User: How can an antibody grip a site made of short strands and glycine-containing loops, where exposed backbone and polar side chains mingle with aromatic rings? The target is a cyclophilin-like domain-containing protein from Bacillota.

Target: MKYYINDTLVPVIWEDNASTRSLMEDVSEGDMVISMSRYGGNEQVGSLRKQYRSNDKQMTTHNGDIVLYNSNNLVVFYGSNSWAYTKLGKIDLPEQEVTDLLSNEDVIITIKK

Starting antibody Fv: VH: QVQLVQSGAEVKKPGASVKVSCKASGYTLDSIQISWVRQAPGQGIEWMGWIRTKTDFINYAQKVQGRVTMTTDRSTSTAYMDLRSLRSDDTAVYYCAREKLSSKKDGNSNTGMEVWGQGTTVTVSS VL: DVVMTQSPLSLPVTLGQPASISCRSSQSLVNGDGQNFLNWFQQRPGQSPRRLIYKASTRDSGVPDRFSGSGSGTDFTLKISRVEAEDVGFYYCMQNFHFQLTFGGGTKVEIK

Modelled complex:
């Protein structure tokens, strides 16, 4: 799966789980476009408009982590938080580049096959 | 000056539903977060959820998830909270509160419930 | 759940004297930039809550400077340097760092 922040393609190391497999099925049928907004000076959040299979586990997130919250929300971090999430993947960029992409404005995430 | 004006008091029986409105004046519903809280008689404040109007992100408190629906109507600048399957322990004053989401700089941060409505008393009598 | 613990639950104060209210969080409320997502609210008798402080220490517009907030991470304090009659009521802390927002149990400030 290809992951865009606005118009920028970013490398992602995807987890292999039921959640990411369901996402891959949906993006095979068409691009996924999510309007995000910043929360806590720490993360971007947006609705997936669909419930996905999840396996939430208590975790501490780090810069670049991509998670599923409450089965229907995409969350991507440029900081750290502790909560029950389902991990989807991690952006494979230096922390400062992730912060620059995610911290300055509300972004649009596009996921393509 | 921004104001939030809520609908009037409601008296309901157990099992019914209530829909509380929260009309905004002095701004549009774009790029804001509306929270709903309640306060039972003589008790503290309990968060029920929030809705972000730009991103369709809705976040319900776990204890009311499944019974609550939060919506907005941009044409009337009104937010709604619909609570179903009412019980006597849902008797409370219900408040809406809002914060403007920042567009720049430090503005990636939520500041909390900046402006509050006057409250709506909902009484559920058995 | 993030548990917010306030102390004391009741705070009788003599007019003109200082008051101090503690709020402790079961989890850290600080982000990587050092911002603390802790808010303080005042509720006067018969009124809606009013925000006093956000981001732990930033006073809202129109809030008297006798109110101040401090603390970081998990331990926070609201101080009133000189209590006035109009400060009677309940005070609540609230965290908005985690998606499930939680309030403290409240502190009743009253004149003795």
């Amino acid at each position: 799966m290809k992951y865009y922040i606005n118009d920028t393609l970013v490398p992602v190391i995807w987890e292999d789980n039921a959640s990411t497999r369901s996402l891959m099925e949906d993006v095979s049928e068409g691009d996924m476009v999510i309007s995000m907004s910043r929360y806590g000076g720490n993360e971007q959040v947006g609705s997936l408009r669909k419930q996905y299979r999840s396996n939430d586990k208590q975790m501490t997130t780090h810069n670049g982590d991509i998670v599923l919250y409450n089965s229907n929300n995409l969350v991507v971090f440029y900081g750290s938080n502790s909560w029950a999430y389902t991990k989807l993947g991690k952006i494979d960029l230096p922390e400062q580049e992730v912060t620059d992409l995610l911290s300055n404005e509300d972004v649009i995430i596009t996921i393509k096959k | 000056q921004v104001q939030l004006v809520q609908s009037g008091a409601e008296v309901k029986k157990p099992g019914a539903s209530v829909k509380v409105s929260c009309k905004a004046s002095g701004y549009t519903l774009d790029s804001i977060q509306i929270s709903w809280v309640r306060q039972a008689p003589g008790q503290g404040i309990e968060w029920m959820g929030w809705i972000r109007t730009k991103t369709d992100f809705i976040n319900y408190a776990q204890k009311v998830q499944g019974r609550v629906t939060m919506t907005t109507d941009r044409s009337t600048s009104t937010a709604y909270m619909d609570l179903r399957s009412l019980r006597s322990d849902d008797t409370a004053v219900y408040y809406c509160a809002r914060e403007k989401l920042s567009s720049k700089k430090d503005g990636n941060s939520n500041t909390g419930m900046e402006v509050w409505g006057q409250g709506t008393t909902v009484t559920v009598s058995s | 759940d993030v548990v917010m613990t306030q102390s004391p639950l009741s705070l009788p104060v003599t007019l003109g004297q200082p008051a101090s209210i503690s709020c402790r969080s079961s989890q850290s409320l600080v982000n990587g930039d050092g911002q603390n997502f802790l808010n303080w609210f005042q509720q006067r008798p018969g009124q809606s809550p009013r925000r006093l402080i956000y981001k732990a220490s930033t006073r809202d517009s129109g809030v008297p400077d006798r109110f101040s907030g401090s603390g970081s991470g998990t331990d926070f304090t609201l101080k009133i340097s000189r209590v006035e009659a109009e400060d009677v009521g309940f005070y609540y802390c609230m965290q908005n760092f985690h998606f499930q927002l939680t309030f403290g149990g409240g502190t009743k400030v009253e004149i003795k």

Model: It must cover the nonpolar patches while replacing the hydrogen bonds that polar groups make with water. All complexes here are models, so every binding outcome is a prediction, not a measurement. Numbering runs sequentially along each chain.

User: What about alanine in place of heavy-chain Ser103, whose backbone bonds to target Arg38, with aspartate in place of heavy-chain Gly107, which grazes that arginine?

Model: This is predicted to impair binding. Ala103 keeps the bond, but Asp107 finds no steady partner, and light-chain Phe97 loses its backbone bond to target Asn81. Giving up glycine may strain the loop.

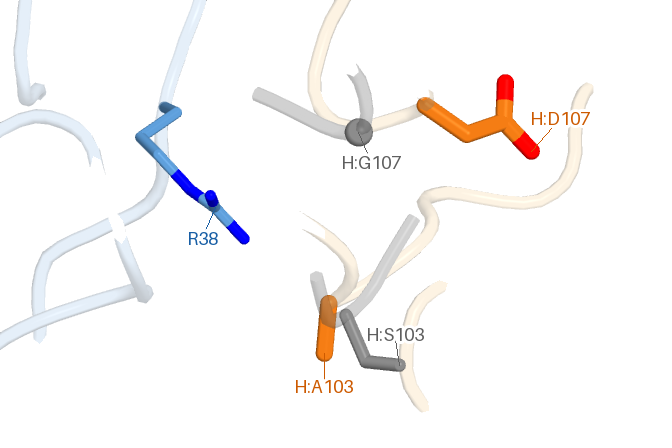
Heavy-chain Ala103 and Asp107 near target Arg38, with old side chains gray, new ones orange and target residues blue. Throughout, dashed lines are the polar contacts of just the one model drawn; only those that persist from model to model count as bonds in the text.

User: Glutamate in place of heavy-chain Asp56, salt-bridged to target Arg49, and leucine in place of light-chain Phe97, against target Asn42 and Asn81?

Model: The design comes out far behind in the prediction. No reliable binding arrangement emerges, so contacts cannot explain why.

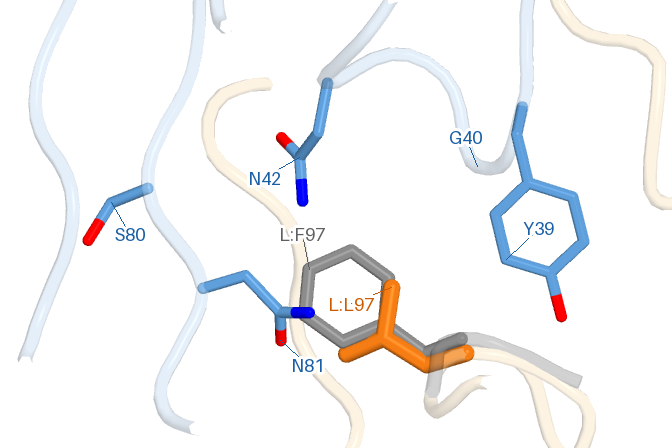
Leucine in place of light-chain Phe97, near target Asn42 and Asn81.

User: Tyrosine in place of heavy-chain Asn108, against target Arg38, and isoleucine in place of light-chain Phe37, against target Gly40?

Model: The calculation strongly disfavors them, and the complex is too uncertain to read. Losing a flat ring against glycine could matter.

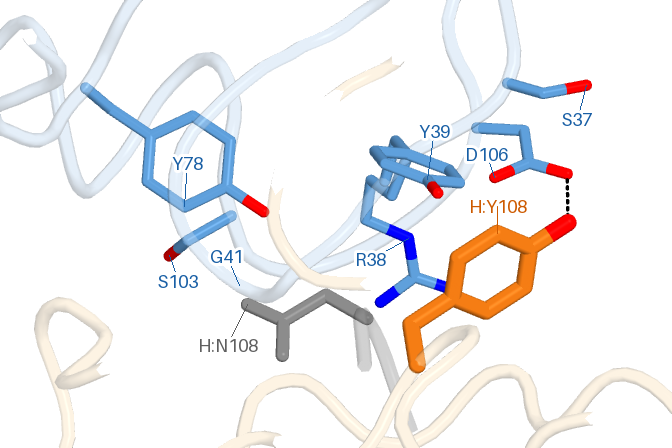
Tyrosine in place of heavy-chain Asn108, near target Arg38 and Gly41.

User: Lysine in place of heavy-chain Ser103, and methionine in place of light-chain Phe99, which contacts target Tyr39, Glu43, Val45, Tyr69 and Val75?

Model: These are predicted to improve binding greatly, and this design becomes the reference. Lys103 only brushes target Arg38, while Met99 keeps Tyr39, Val45 and Tyr69. Heavy-chain Gln62 gains a hydrogen bond to target Asn70. Flexible methionine may fit this hydrophobic patch more easily, though neither replacement is isolated.

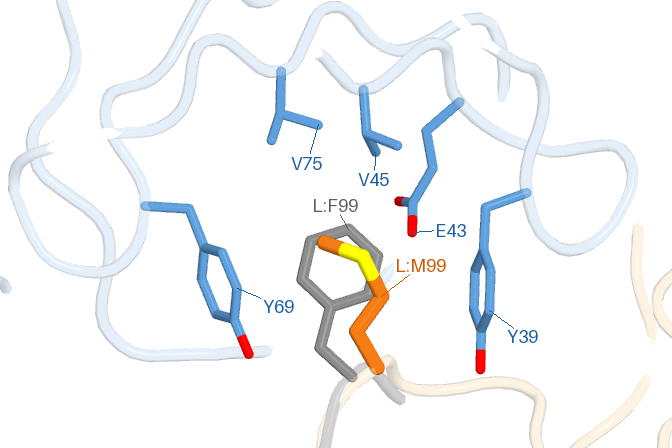
Methionine in place of light-chain Phe99, among target Tyr39, Val45 and Tyr69.

User: Histidine in place of heavy-chain Lys105, bonded to target Arg38 and Asn104, with tryptophan in place of light-chain Phe97?

Model: That is far inferior by the score. The model gives no dependable placement, leaving the cause open.

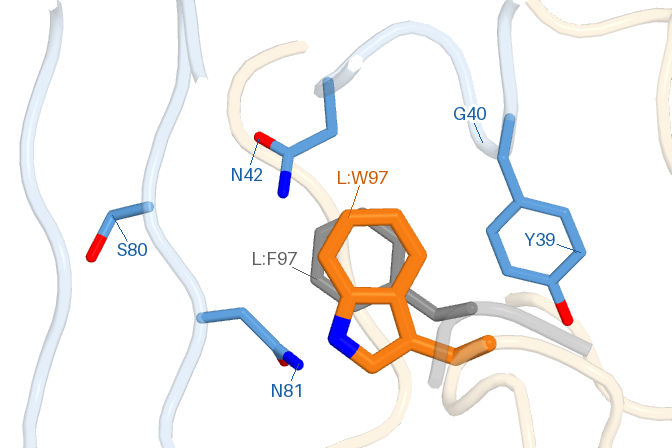
Tryptophan in place of light-chain Phe97, near target Asn42 and Asn81.

User: Glutamate in place of both light-chain Asp33, which has no steady contact, and light-chain Leu101, which skims target Tyr39?

Model: The pair is predicted to be helpful and joins the reference. Glu33 still has no partner, but Glu101 hydrogen-bonds to Tyr39, and light-chain Phe97 now reaches target Gly40. A carboxylate plausibly suits the tyrosine's hydroxyl better than leucine does.

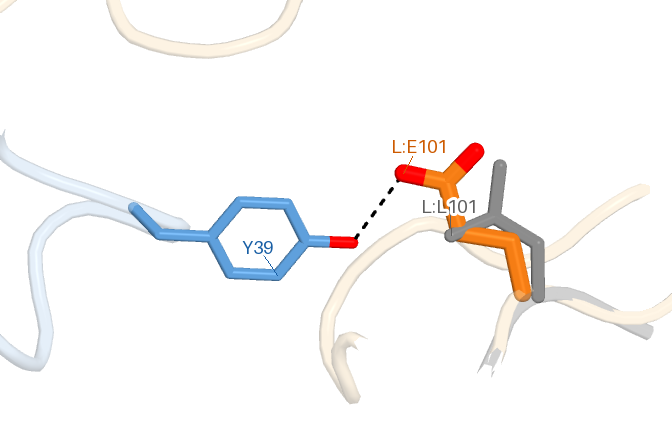
Glutamate in place of light-chain Leu101, beside target Tyr39.

User: Glycine in place of light-chain Asn96, whose backbone bonds to target Tyr39, and proline in place of light-chain Gln100, which bonds to target Tyr69 and rests on Trp83?

Model: They are predicted to be very harmful, with no trustworthy complex. Proline cannot reproduce glutamine's side-chain bond, and both replacements could reshape the loop.

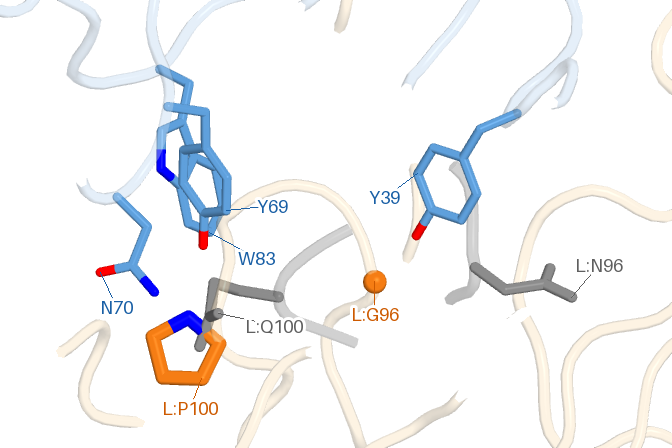
Light-chain Gly96 and Pro100, near target Tyr39, Tyr69 and Trp83.

User: The same glycine, with histidine in place of light-chain Phe97, now against target Gly40, Asn42 and Asn81?

Model: This falls far behind the reference in the prediction. Gly96 keeps the backbone bond, and His97 bonds to target Ser80 and Asn81 but leaves Gly40. The added bonds may not repay lost nonpolar cover or a looser loop.

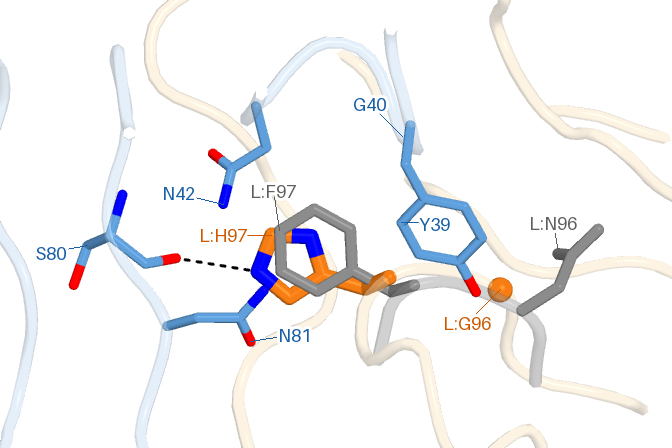
Light-chain Gly96 and His97, near target Tyr39, Ser80 and Asn81.

User: Asparagine in place of heavy-chain Arg52, bonded to target Ser37 and Arg38, and valine in place of heavy-chain Phe57, against target Val45, Gly46, Ser47 and Asn73?

Model: The calculation favors this design, making it the reference. Asn52 keeps the Ser37 bond, and Val57 keeps all but Asn73. Heavy-chain Lys54 gains a salt bridge to target Asp106, and heavy-chain Thr55 settles against target Met36 and Ser37. Smaller side chains may let this loop sit closer.

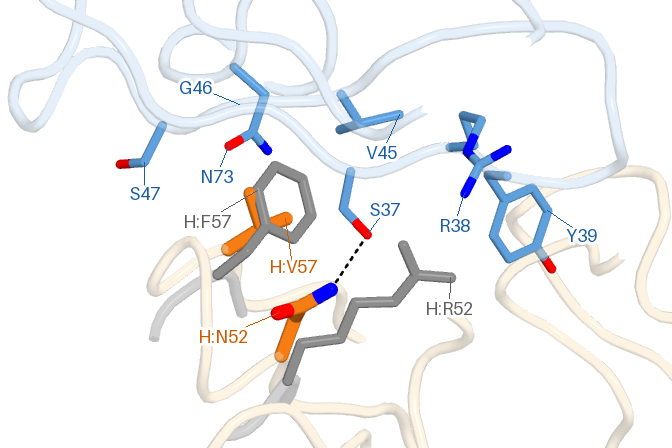
Heavy-chain Asn52 and Val57, near target Ser37, Val45 and Ser47.

User: Serine in place of that heavy-chain Val57, and asparagine in place of heavy-chain Lys105, against target Asn104?

Model: The result is inferior by the score. Ser57 bonds to target Asn73 but leaves the Val45 patch, while Asn105 pairs backbones with Asn104. Position 57 probably needs some nonpolar surface.

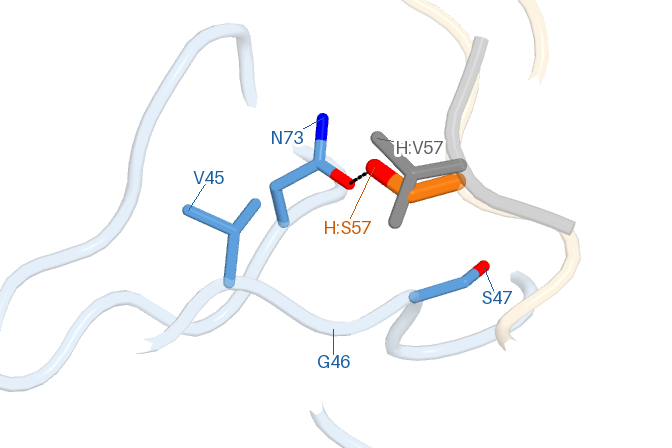
Serine in place of heavy-chain Val57, near target Val45 and Asn73.

User: Leucine in place of light-chain Phe97, currently against target Gly40 and Asn42, and tryptophan in place of light-chain Met99, on the Tyr39, Val45 and Tyr69 patch?

Model: Together they are predicted to impair binding severely. Leu97 keeps only Gly40. Trp99 adds target Asn73 and a bond to Glu43, but heavy-chain Asn59 loses target Tyr69 and light-chain Gln100 loses target Trp83. The bulky indole may displace its neighbors.

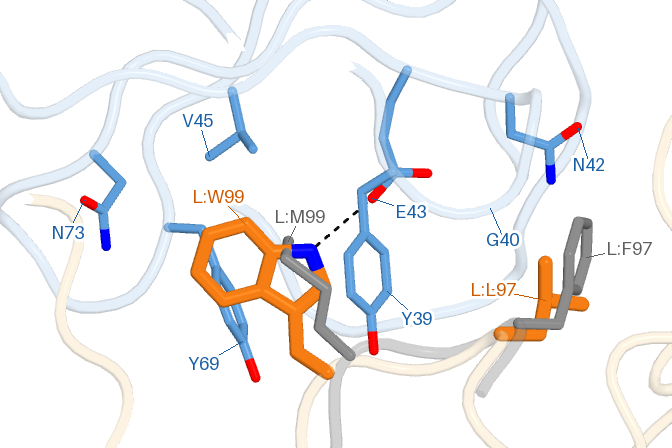
Light-chain Leu97 and Trp99, near target Gly40, Glu43 and Tyr69.

User: Glutamine in place of heavy-chain Ser109, which lacks steady contacts, and asparagine in place of light-chain Gln27, which grazes target Ser82 and Trp83?

Model: The prediction puts this behind. Gln109 reaches target Arg38, and Asn27 brushes only Ser82. Despite new hydrogen bonds elsewhere, heavy-chain Asp56 loses its salt bridge to target Arg49, suggesting a costly shift.

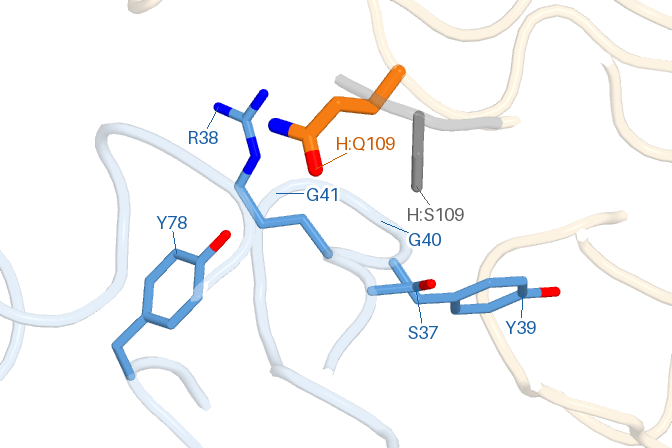
Glutamine in place of heavy-chain Ser109, near target Arg38.

User: Aspartate in place of heavy-chain Asn108, now just skimming target Gly41, and glycine in place of heavy-chain Ser109?

Model: They are predicted to be harmless but no help, so the reference stays. Asp108 grazes target Arg38 and Gly109 grazes Gly41, probably too lightly to matter.

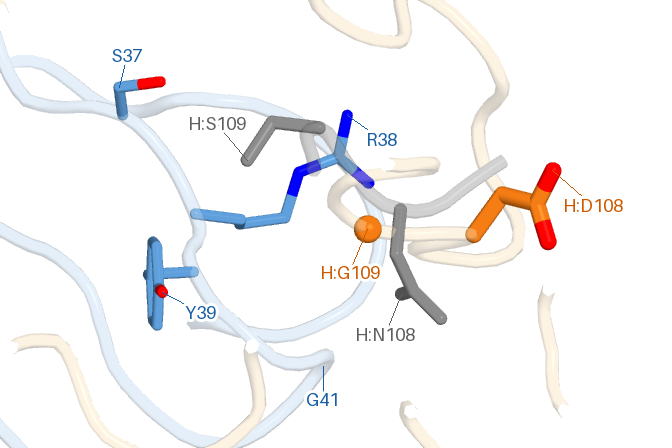
Heavy-chain Asp108 and Gly109, near target Arg38 and Gly41.

User: Leucine in place of light-chain Phe97, with proline in place of light-chain Glu101, bonded to target Tyr39?

Model: This is heavily disfavored by the calculation. Both new residues make only glancing contact, and the Glu101 bond disappears, as does heavy-chain Lys54's bridge to target Asp106. The grip around Tyr39 probably loosens.

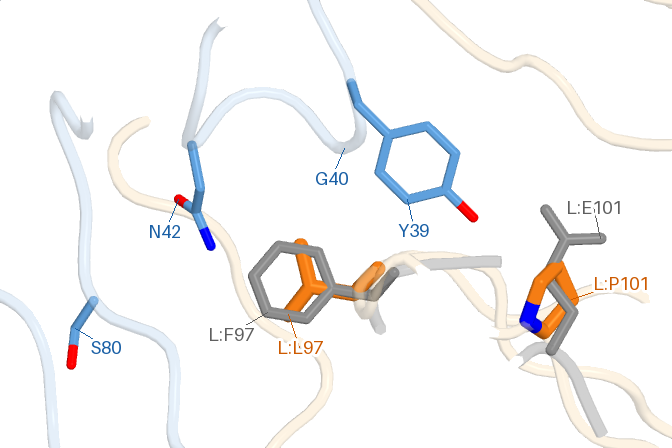
Light-chain Leu97 and Pro101, near target Tyr39 and Gly40.

User: Threonine in place of light-chain Phe37 and tryptophan in place of light-chain Phe97, both now against target Gly40?

Model: Binding is predicted to be much impaired. Trp97 covers target Tyr39, Gly40 and Asn42, but Thr37 loses contact and the bridge to target Arg49 breaks. One larger ring may not substitute for two.

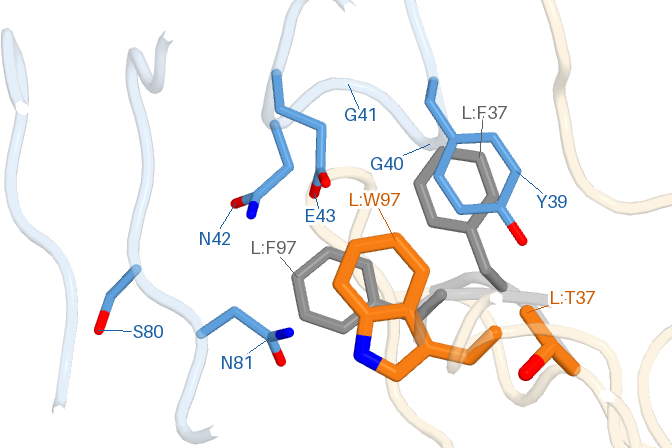
Light-chain Thr37 and Trp97, around target Gly40.

User: Alanine in place of heavy-chain Ser102, whose backbone bonds to target Arg38, and serine in place of heavy-chain Asn108, beside target Gly41?

Model: These are predicted to be harmful. Ala102 loses the bond, Ser108 has no steady contact, and the bridge to target Asp106 goes. Since alanine has the same backbone, the loop presumably moves.

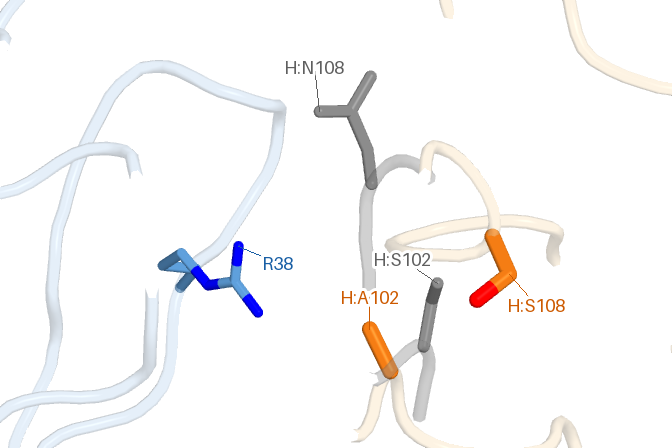
Heavy-chain Ala102 and Ser108 near target Arg38, with the old binder overlaid on the new pose.

User: Serine in place of heavy-chain Ile58, which brushes target Asn73, and arginine in place of heavy-chain Asn59, bonded to target Tyr69?

Model: By the score, this is far inferior. Ser58 makes only light contact. Arg59 forms a salt bridge with target Glu43 but drops the Tyr69 bond, while the Arg49 bridge and light-chain Asn31's bonds to target Gly40 and Gly41 vanish. The long arginine may push the antibody out of position.

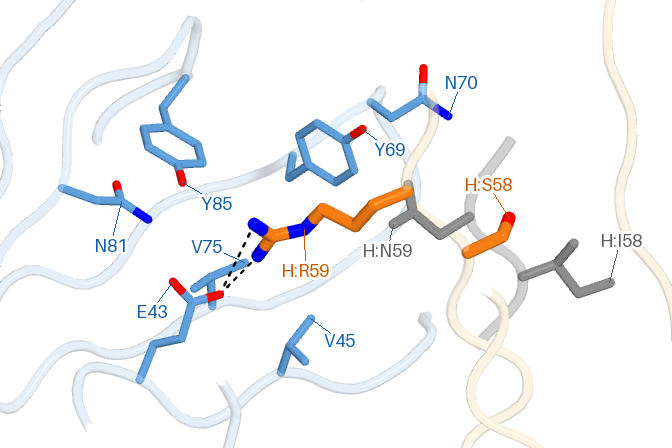
Heavy-chain Ser58 and Arg59, near target Glu43 and Tyr69.

User: Which design is best overall?

Model: The one with heavy-chain Asn52, Val57 and Lys103 and light-chain Glu33, Met99 and Glu101. It comes out far ahead of the start in the prediction, with a confidently modeled interface.

Its sequence: VH: QVQLVQSGAEVKKPGASVKVSCKASGYTLDSIQISWVRQAPGQGIEWMGWINTKTDVINYAQKVQGRVTMTTDRSTSTAYMDLRSLRSDDTAVYYCAREKLSKKKDGNSNTGMEVWGQGTTVTVSS VL: DVVMTQSPLSLPVTLGQPASISCRSSQSLVNGEGQNFLNWFQQRPGQSPRRLIYKASTRDSGVPDRFSGSGSGTDFTLKISRVEAEDVGFYYCMQNFHMQETFGGGTKVEIK

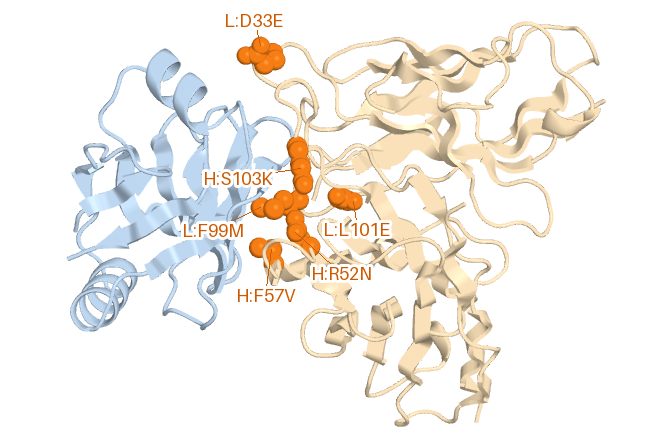
The final complex, target pale blue and binder pale orange, with changed side chains as orange spheres.

User: What does this target want from a binder?

Model: The predictions favor surrounding target Tyr39 with heavy-chain Trp50 and Asn110, flexible light-chain Met99 and a hydrogen-bond acceptor at light-chain 101. They favor phenylalanines at light-chain 37 and 97 against target Gly40, and a compact nonpolar residue at heavy-chain 57 against target Val45. Neutral amides suit heavy-chain 52, facing target Ser37, and heavy-chain 59 and light-chain 100, facing target Tyr69. Heavy-chain Lys54 and Asp56 supply charges opposite target Asp106 and Arg49.

Replacements came in pairs, so individual effects remain inferences. Still, the predictions argue against replacing light-chain Phe97, putting proline or glycine in its loop, adding bulk at light-chain 99 or heavy-chain 59, and trading nonpolar cover or existing salt bridges for new hydrogen bonds.